Side chains at the interface of a nanobody and FliS

The surface covered by the binder was almost entirely helical, and it mixed methionine, leucine and phenylalanine side chains with glutamates and glutamines. It belonged to the flagellar export chaperone FliS from Vagococcus, and the binder was a nanobody (VHH) of 117 residues.

Target sequence: MGYQKGVNAYKNSQILTASPKKIIDLLLEGAVKQIKLAQLALDQDNFEAVNIHLIKAQDIILELKLSVDTTVEGDIPNQLIEMYEFMFSRLVTANMEKDLELMELVIQMLEEFRETWQQL

Starting binder sequence: QLQLVESGGGLVQAGGSMRLSCAASGFSNIFTIGWHRQAPGKQRELVAKIMAGLTRYDDSVKGRFTISRDNTKNTVYLQMNSLKVEDTAVYYCAASVYYGTKLERYWGQGTQVTVSS

Folding the sequences together gives this model.
């Protein structure tokens, strides 16, 4: 049975990751910043800078993924990992195709997740 | 075909409880799923949503409403307790779904909740 229980947001944010809640928030902010810098670099046809900034964003997302505590029972850890893996995959493709829309997709996802995270 | 179908709305007395259901069919890559509402003369606003198993609530319903999801039935529920006249609205199920390069929003047709004093 794949039933998701209601979650006490404040307490569960403290046990969902190995890192403090504030560190996760700063990582999310940093990832968004790097992707926005990549968009600006692409507007200037600076493909070297696009690559640099997207790789930095990918490294931040990997750190977020690795911070998830997989010993926590239930489906939440796996769902967080799947979300981060999707974001990572989209940034790889965005860099390969120089796709501004894919960059914007990941920004929107990170910002929406950050809003949820801040209320935990 | 991708569909969100709400059920469970109706008339209830203030202080009462009601449970809404949303059956999501055809969706495989849901990023968020939850409930919005639109009261007469107001803009549609978020009530509650689930993202990666994490829940978020509008402040006006926190502590009174509970959102949950049954992944085996692909169904999302909104348990509404201690209902107030101000909760009267059309409640819409909404999902954001990702496909490759796009994040698309889908809406149900809505279900009326009326709270009488």
């Amino acid at each position: 049975m794949g039933y998701q229980k209601g979650v006490n947001a404040y307490k569960n944010s403290q046990i969902l990751t190995a890192s403090p809640k504030k560190i996760i928030d700063l990582l999310l902010e940093g990832a968004v910043k790097q992707i926005k810098l990549a968009q600006l670099a692409l507007d200037q046809d600076n493909f070297e800078a696009v690559n640099i900034h997207l790789i930095k964003a990918q490294d931040i997302i990997l750190e977020l993924k690795l911070s998830v505590d997989t010993t926590v029972e239930g489906d939440i850890p796996n769902q967080l990992i799947e979300m981060y893996e999707f974001m990572f995959s989209r940034l790889v493709t965005a860099n390969m195709e120089k796709d501004l829309e894919l960059m914007e997709l990941v920004i929107q996802m990170l910002e929406e997740f950050r809003e949820t995270w801040q209320q935990l | 075909q991708l569909q969100l179908v709400e059920s469970g709305g109706g008339l209830v007395q203030a202080g009462g409880s009601m449970r809404l259901s949303c059956a999501a069919s055809g969706f495989s890559n849901i990023f968020t799923i939850g409930w919005h509402r639109q009261a007469p003369g107001k803009q549609r606003e978020l009530v509650a949503k689930i993202m990666a198993g994490l829940t978020r609530y509008d402040d006006s319903v926190k502590g009174r409403f509970t959102i949950s999801r049954d992944n085996t039935k692909n169904t999302v529920y909104l348990q509404m307790n201690s209902l107030k006249v101000e909760d009267t609205a059309v409640y819409y199920c909404a999902a954001s779904v990702y496909y490759g390069t796009k994040l698309e929003r889908y809406w149900g047709q809505g279900t009326q909740v009326t709270v009488s004093s």

Every structure and outcome here was a computed view of the interface, not a laboratory measurement. Residues were numbered sequentially along each chain, not by an antibody scheme. Each variant was made from the best design so far and compared with it.

The substitution p.Tyr98Gly removed a ring in the binder's CDR3 that rested on target Phe86 and Met109. The binder bearing it was predicted to perform like the starting design, which was retained. Gly98 only grazed Phe86, while binder Leu103 picked up Met109, which may have offset the loss.

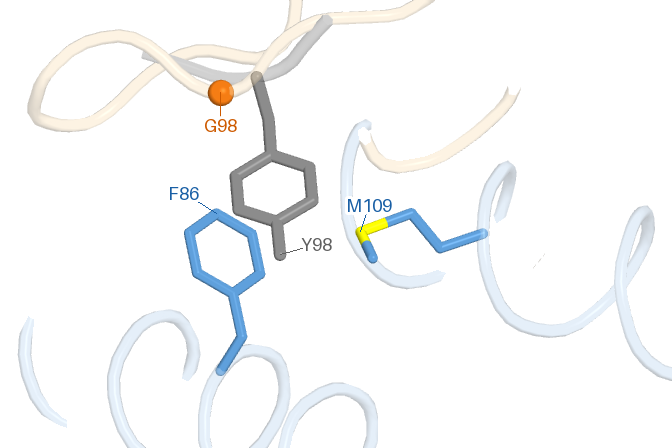
The site of p.Tyr98Gly, with the old side chain in gray, the new residue in orange, and target Phe86 and Met109 in blue. In every panel, a dashed line is a polar contact in that particular model; the description keeps to bonds found in a majority of the models.

In CDR2, p.Ala52Ser added a hydroxyl to a small side chain lying against target Gln79 and Leu80. The modelled interaction was weakened, and alanine stayed. No reliable pose emerged, but a plausible cause was the cost of stripping water from a hydroxyl beside a leucine.

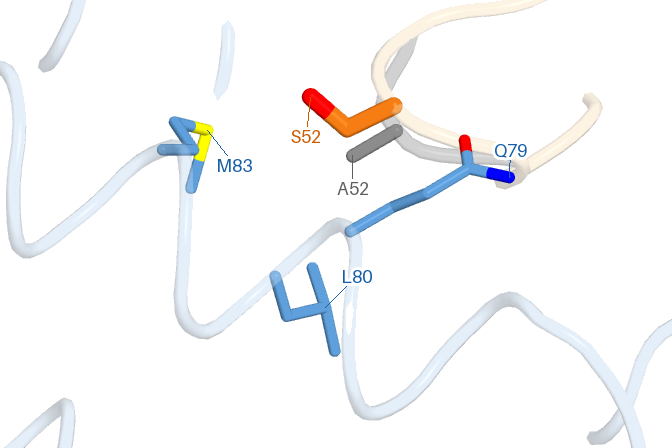
The site of p.Ala52Ser, with target Gln79, Leu80 and Met83.

Nearby, p.Leu54Phe enlarged a CDR2 residue that touched target Ile76, Phe113 and Leu120. This was expected to weaken the complex greatly, and leucine stayed. The binder could not be placed with confidence. Both residues are hydrophobic, so the difficulty probably lay in the size and flat shape of the ring.

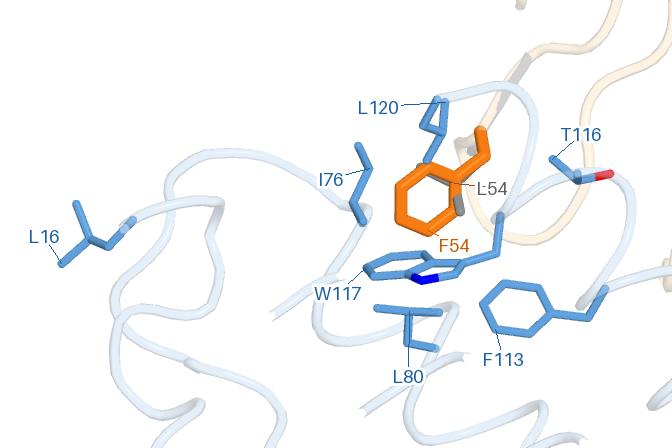
The site of p.Leu54Phe, with target residues including Ile76, Phe113, Trp117 and Leu120.

The substitution p.Met51Ile replaced a flexible CDR2 side chain lying on target Glu112 and Phe113. The predicted outcome was a large gain of affinity, and this variant became the best design so far. Ile51 kept those partners and reached target Thr116, while binder Arg56 settled against target Glu115. Isoleucine branches close to the backbone and has fewer conformations than methionine, so it may have filled the space while giving up less freedom.

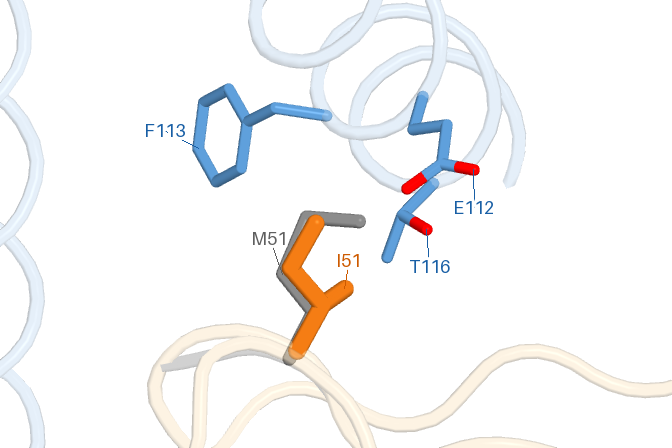
The site of p.Met51Ile, with target Glu112, Phe113 and Thr116.

In CDR3, p.Leu103Ser shortened a side chain that covered target Leu105 and Met109. Computed engagement of the target was about the same, and the substitution was not kept. Ser103 scarcely reached Leu105, and binder Arg56 traded its salt bridge with target Glu115 for a hydrogen bond to that residue's backbone. Binder Tyr98 now met Leu105, perhaps standing in for the missing leucine.

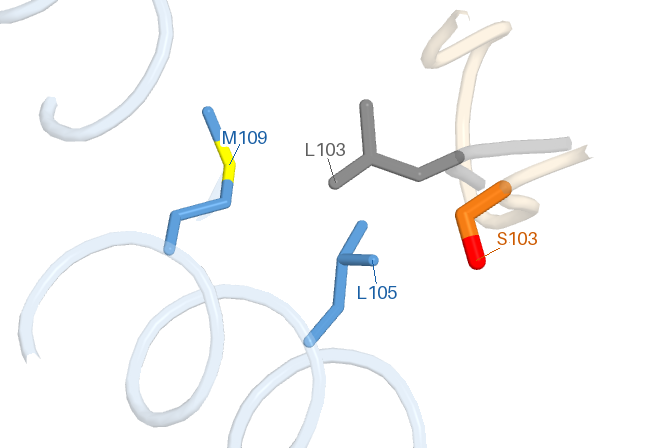
The site of p.Leu103Ser, with target Leu105 and Met109.

The substitution p.Gly53Ile put a branched side chain on a CDR2 residue whose backbone was hydrogen-bonded to target Gln79. In the prediction, this binder fell far short of the best design so far and was set aside. Ile53 met target Tyr10, Leu16 and Ile76 in a shifted pose, but the hydrogen bond disappeared and binder Ala52 left Gln79 and Leu80. Glycine had probably allowed a close approach that the added bulk prevented.

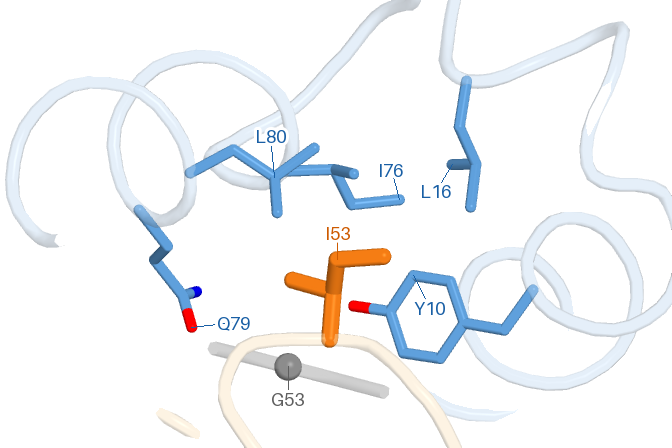
The site of p.Gly53Ile, with target Tyr10, Leu16, Ile76, Gln79 and Leu80.

In CDR1, p.Asn29Asp placed a negative charge on a residue with no consistent target contact. The modelled interaction was strengthened, and Asp29 was carried forward with Ile51. It lay near target Glu82, a like charge, which did not explain the gain. Elsewhere, binder Leu54, Tyr98 and Thr101 gained contacts with target Leu16, Glu82 and Arg90, respectively, so the effect may have been indirect.

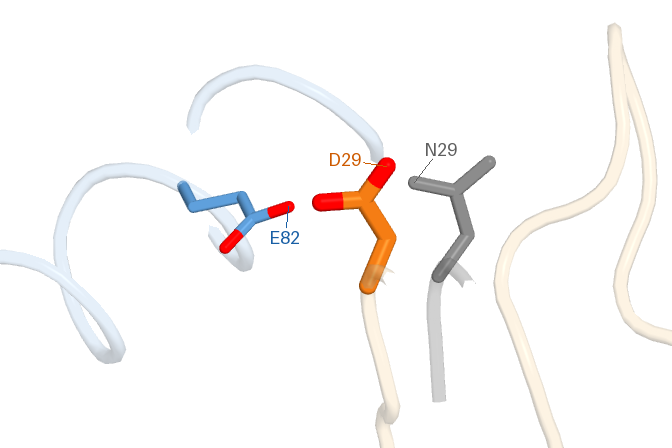
The site of p.Asn29Asp, with target Glu82.

The substitution p.Thr101Phe brought a ring to a CDR3 position that now leaned on target Arg90. It was expected to weaken the complex and was not kept. Phe101 still touched Arg90 and added a hydrogen bond to it through the backbone, so the contacts did not account for the loss.

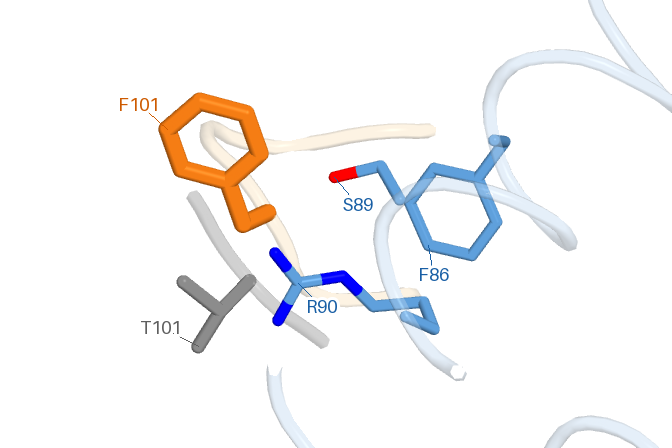
The site of p.Thr101Phe, with target Phe86, Ser89 and Arg90.

At the same position, p.Thr101Met exchanged the threonine beside target Arg90 for a longer, flexible chain. The predicted outcome was essentially no change in affinity, and threonine stayed. Met101 reached target Thr93 as well as Arg90. It may have been easier to accommodate than a rigid ring, though its extra reach brought no evident benefit.

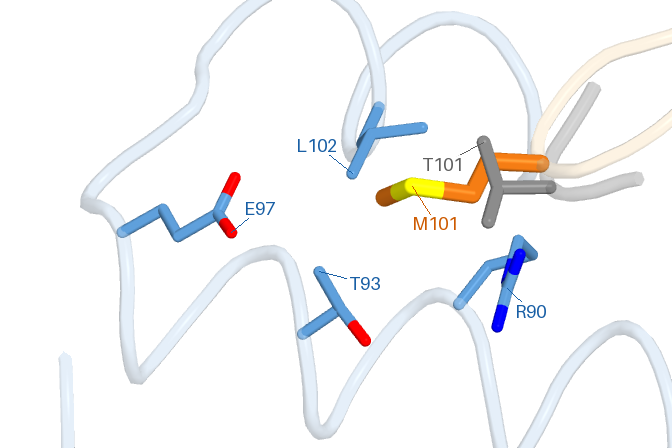
The site of p.Thr101Met, with target Arg90, Thr93, Glu97 and Leu102.

In CDR2, p.Ile51Thr put a smaller, polar residue where isoleucine touched target Glu112, Phe113 and Thr116. The result was a loss in computed engagement, and isoleucine stayed. Thr51 held only Phe113, although binder Thr32 gained a hydrogen bond to target Glu112 and binder Lys49 a salt bridge with target Glu115. Threonine also branches near the backbone, which suggested that nonpolar volume mattered along with shape.

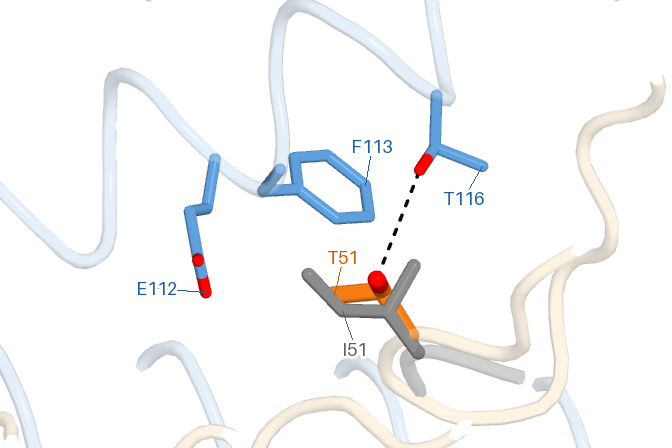
The site of p.Ile51Thr, with target Glu112, Phe113 and Thr116.

The substitution p.Phe31Ser removed the CDR1 ring that lay against target Met83 and Met109. This binder was predicted to perform far worse than the best design so far and was dropped. It had no dependable pose. Methionines pack well around aromatic rings, and serine was probably too small and polar to cover them.

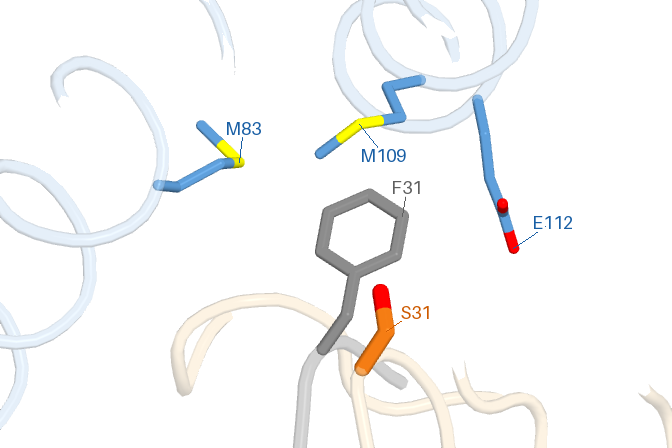
The site of p.Phe31Ser, with target Met83, Met109 and Glu112.

In CDR3, p.Tyr98Met replaced a ring that by then touched target Glu82 and Phe86. The modelled interaction was weakened, and the variant was set aside. Met98 kept Phe86 and exchanged Glu82 for target Met109. Glycine had been tolerated here in an earlier background, so loss of the ring alone was an unconvincing explanation.

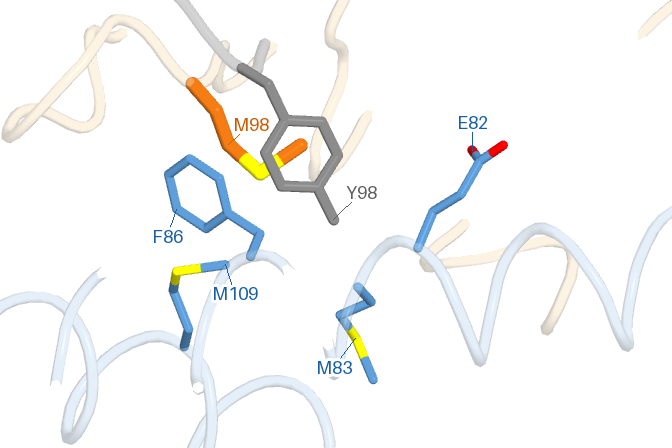
The site of p.Tyr98Met, with target Glu82, Met83, Phe86 and Met109.

The substitution p.Phe31Thr offered target Met83 and Met109 a short, branched side chain in place of the CDR1 ring. It was expected to weaken the complex severely, and phenylalanine stayed. No trustworthy arrangement emerged. Threonine's methyl group apparently could not replace a broad nonpolar face.

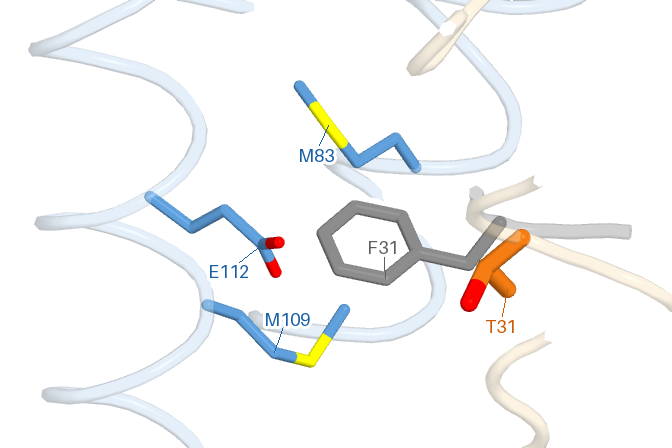
The site of p.Phe31Thr, with target Met83, Met109 and Glu112.

In CDR2, p.Ile51Arg introduced a long, positive side chain where isoleucine met target Glu112, Phe113 and Thr116. The predicted outcome was a large loss of affinity, and the variant was dropped. Its pose was uncertain, so no salt bridge with Glu112 could be assumed. Arginine was probably too long, and too costly to bury, for a site that suited a compact hydrophobic residue.

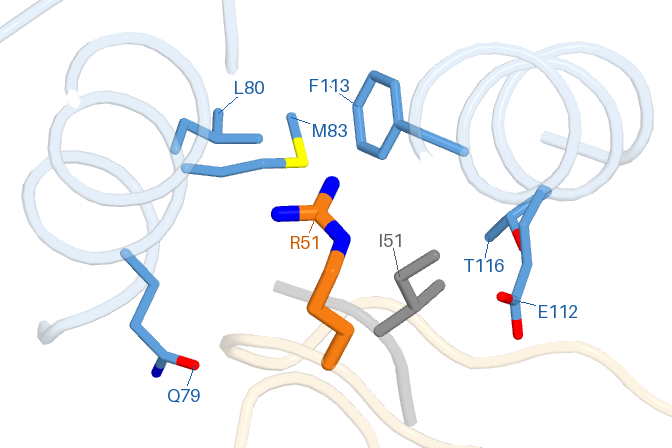
The p.Ile51Arg variant laid onto the earlier design's pose, with target residues including Glu112, Phe113 and Thr116.

The substitution p.Phe31Gln replaced the CDR1 ring on target Met83 and Met109 with a flexible amide. Computed engagement fell sharply, and phenylalanine was retained. The binder's placement was again unresolved. Glutamine reaches farther than serine or threonine, so the shared deficit was probably hydrophobic or aromatic surface more than length.

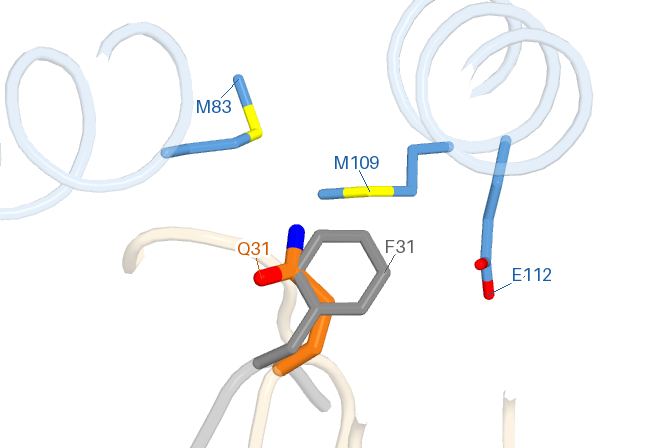
The site of p.Phe31Gln, with target Met83, Met109 and Glu112.

In CDR2, p.Gly53Leu added bulk where the binder's backbone was hydrogen-bonded to target Gln79. This binder was predicted to underperform the best design so far, and glycine stayed. Leu53 touched target Asp75, Ile76 and Gln79, but the hydrogen bond was lost, and binder Leu54 parted from target Trp117. As with isoleucine, new packing seemed a poor trade for the loop's original fit.

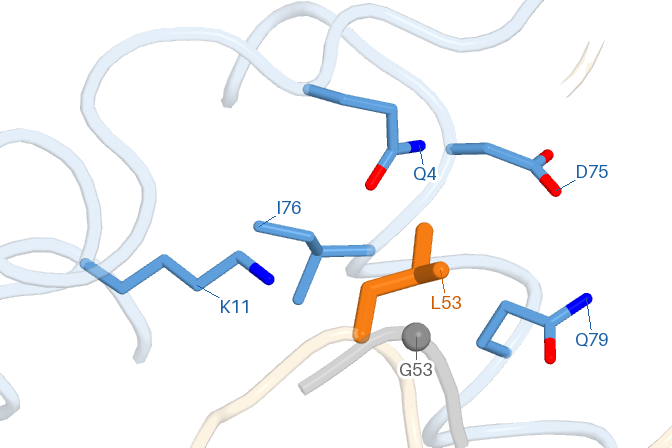
The site of p.Gly53Leu, with target residues including Asp75, Ile76 and Gln79.

The substitution p.Tyr98Pro placed a cyclic residue in CDR3, where tyrosine touched target Glu82 and Phe86. The modelled interaction was strengthened, and the substitution was kept. In a shifted pose, Pro98 lay against target Phe86 and Leu105, binder Phe31 and Thr32 met target Glu112, and binder Arg56 hydrogen-bonded to the backbone of target Glu115. Binder Asp29 was no longer near Glu82. Proline restricts the backbone and may have favored a loop shape that seated the binder better.

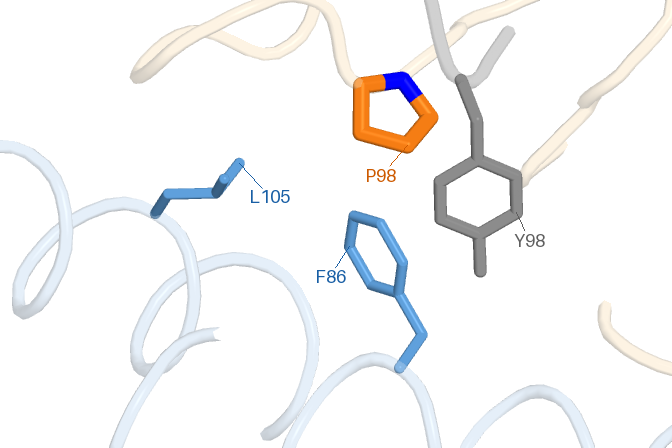
The site of p.Tyr98Pro, with the old binder laid onto the new pose beside target Phe86 and Leu105.

The best design overall carried p.Asn29Asp + p.Met51Ile + p.Tyr98Pro. It ranked far above the starting design, and its interface was predicted with confidence.

Final binder sequence: QLQLVESGGGLVQAGGSMRLSCAASGFSDIFTIGWHRQAPGKQRELVAKIIAGLTRYDDSVKGRFTISRDNTKNTVYLQMNSLKVEDTAVYYCAASVPYGTKLERYWGQGTQVTVSS

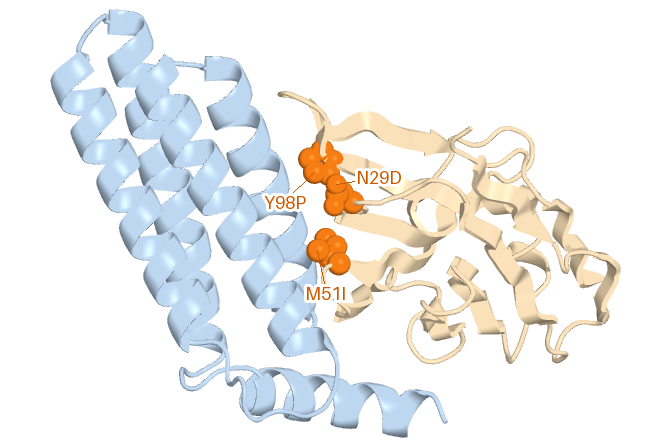
The whole final complex, with the target in pale blue, the binder in pale orange, and the side chains that differ from the start as orange spheres.

Taken together, the predictions favored an interface carried by binder Phe31 and the CDR2 stretch from 51 to 54. They favored an aromatic ring at 31 against target Met83 and Met109, a compact hydrophobic isoleucine at 51 against Glu112 and Phe113, a small nonpolar alanine at 52, glycine at 53 for the backbone hydrogen bond to Gln79, and leucine at 54 among Ile76, Phe113 and Leu120. Binder Lys49 and Arg56 met target glutamates, though neither was varied. Proline was preferred at 98 and aspartate at 29, the latter for unclear reasons, while 101 tolerated methionine and 103 tolerated serine. The predictions disfavored polar or charged replacements at 31, 51 and 52, bulky side chains at 53, phenylalanine at 54 or 101, and methionine at 98.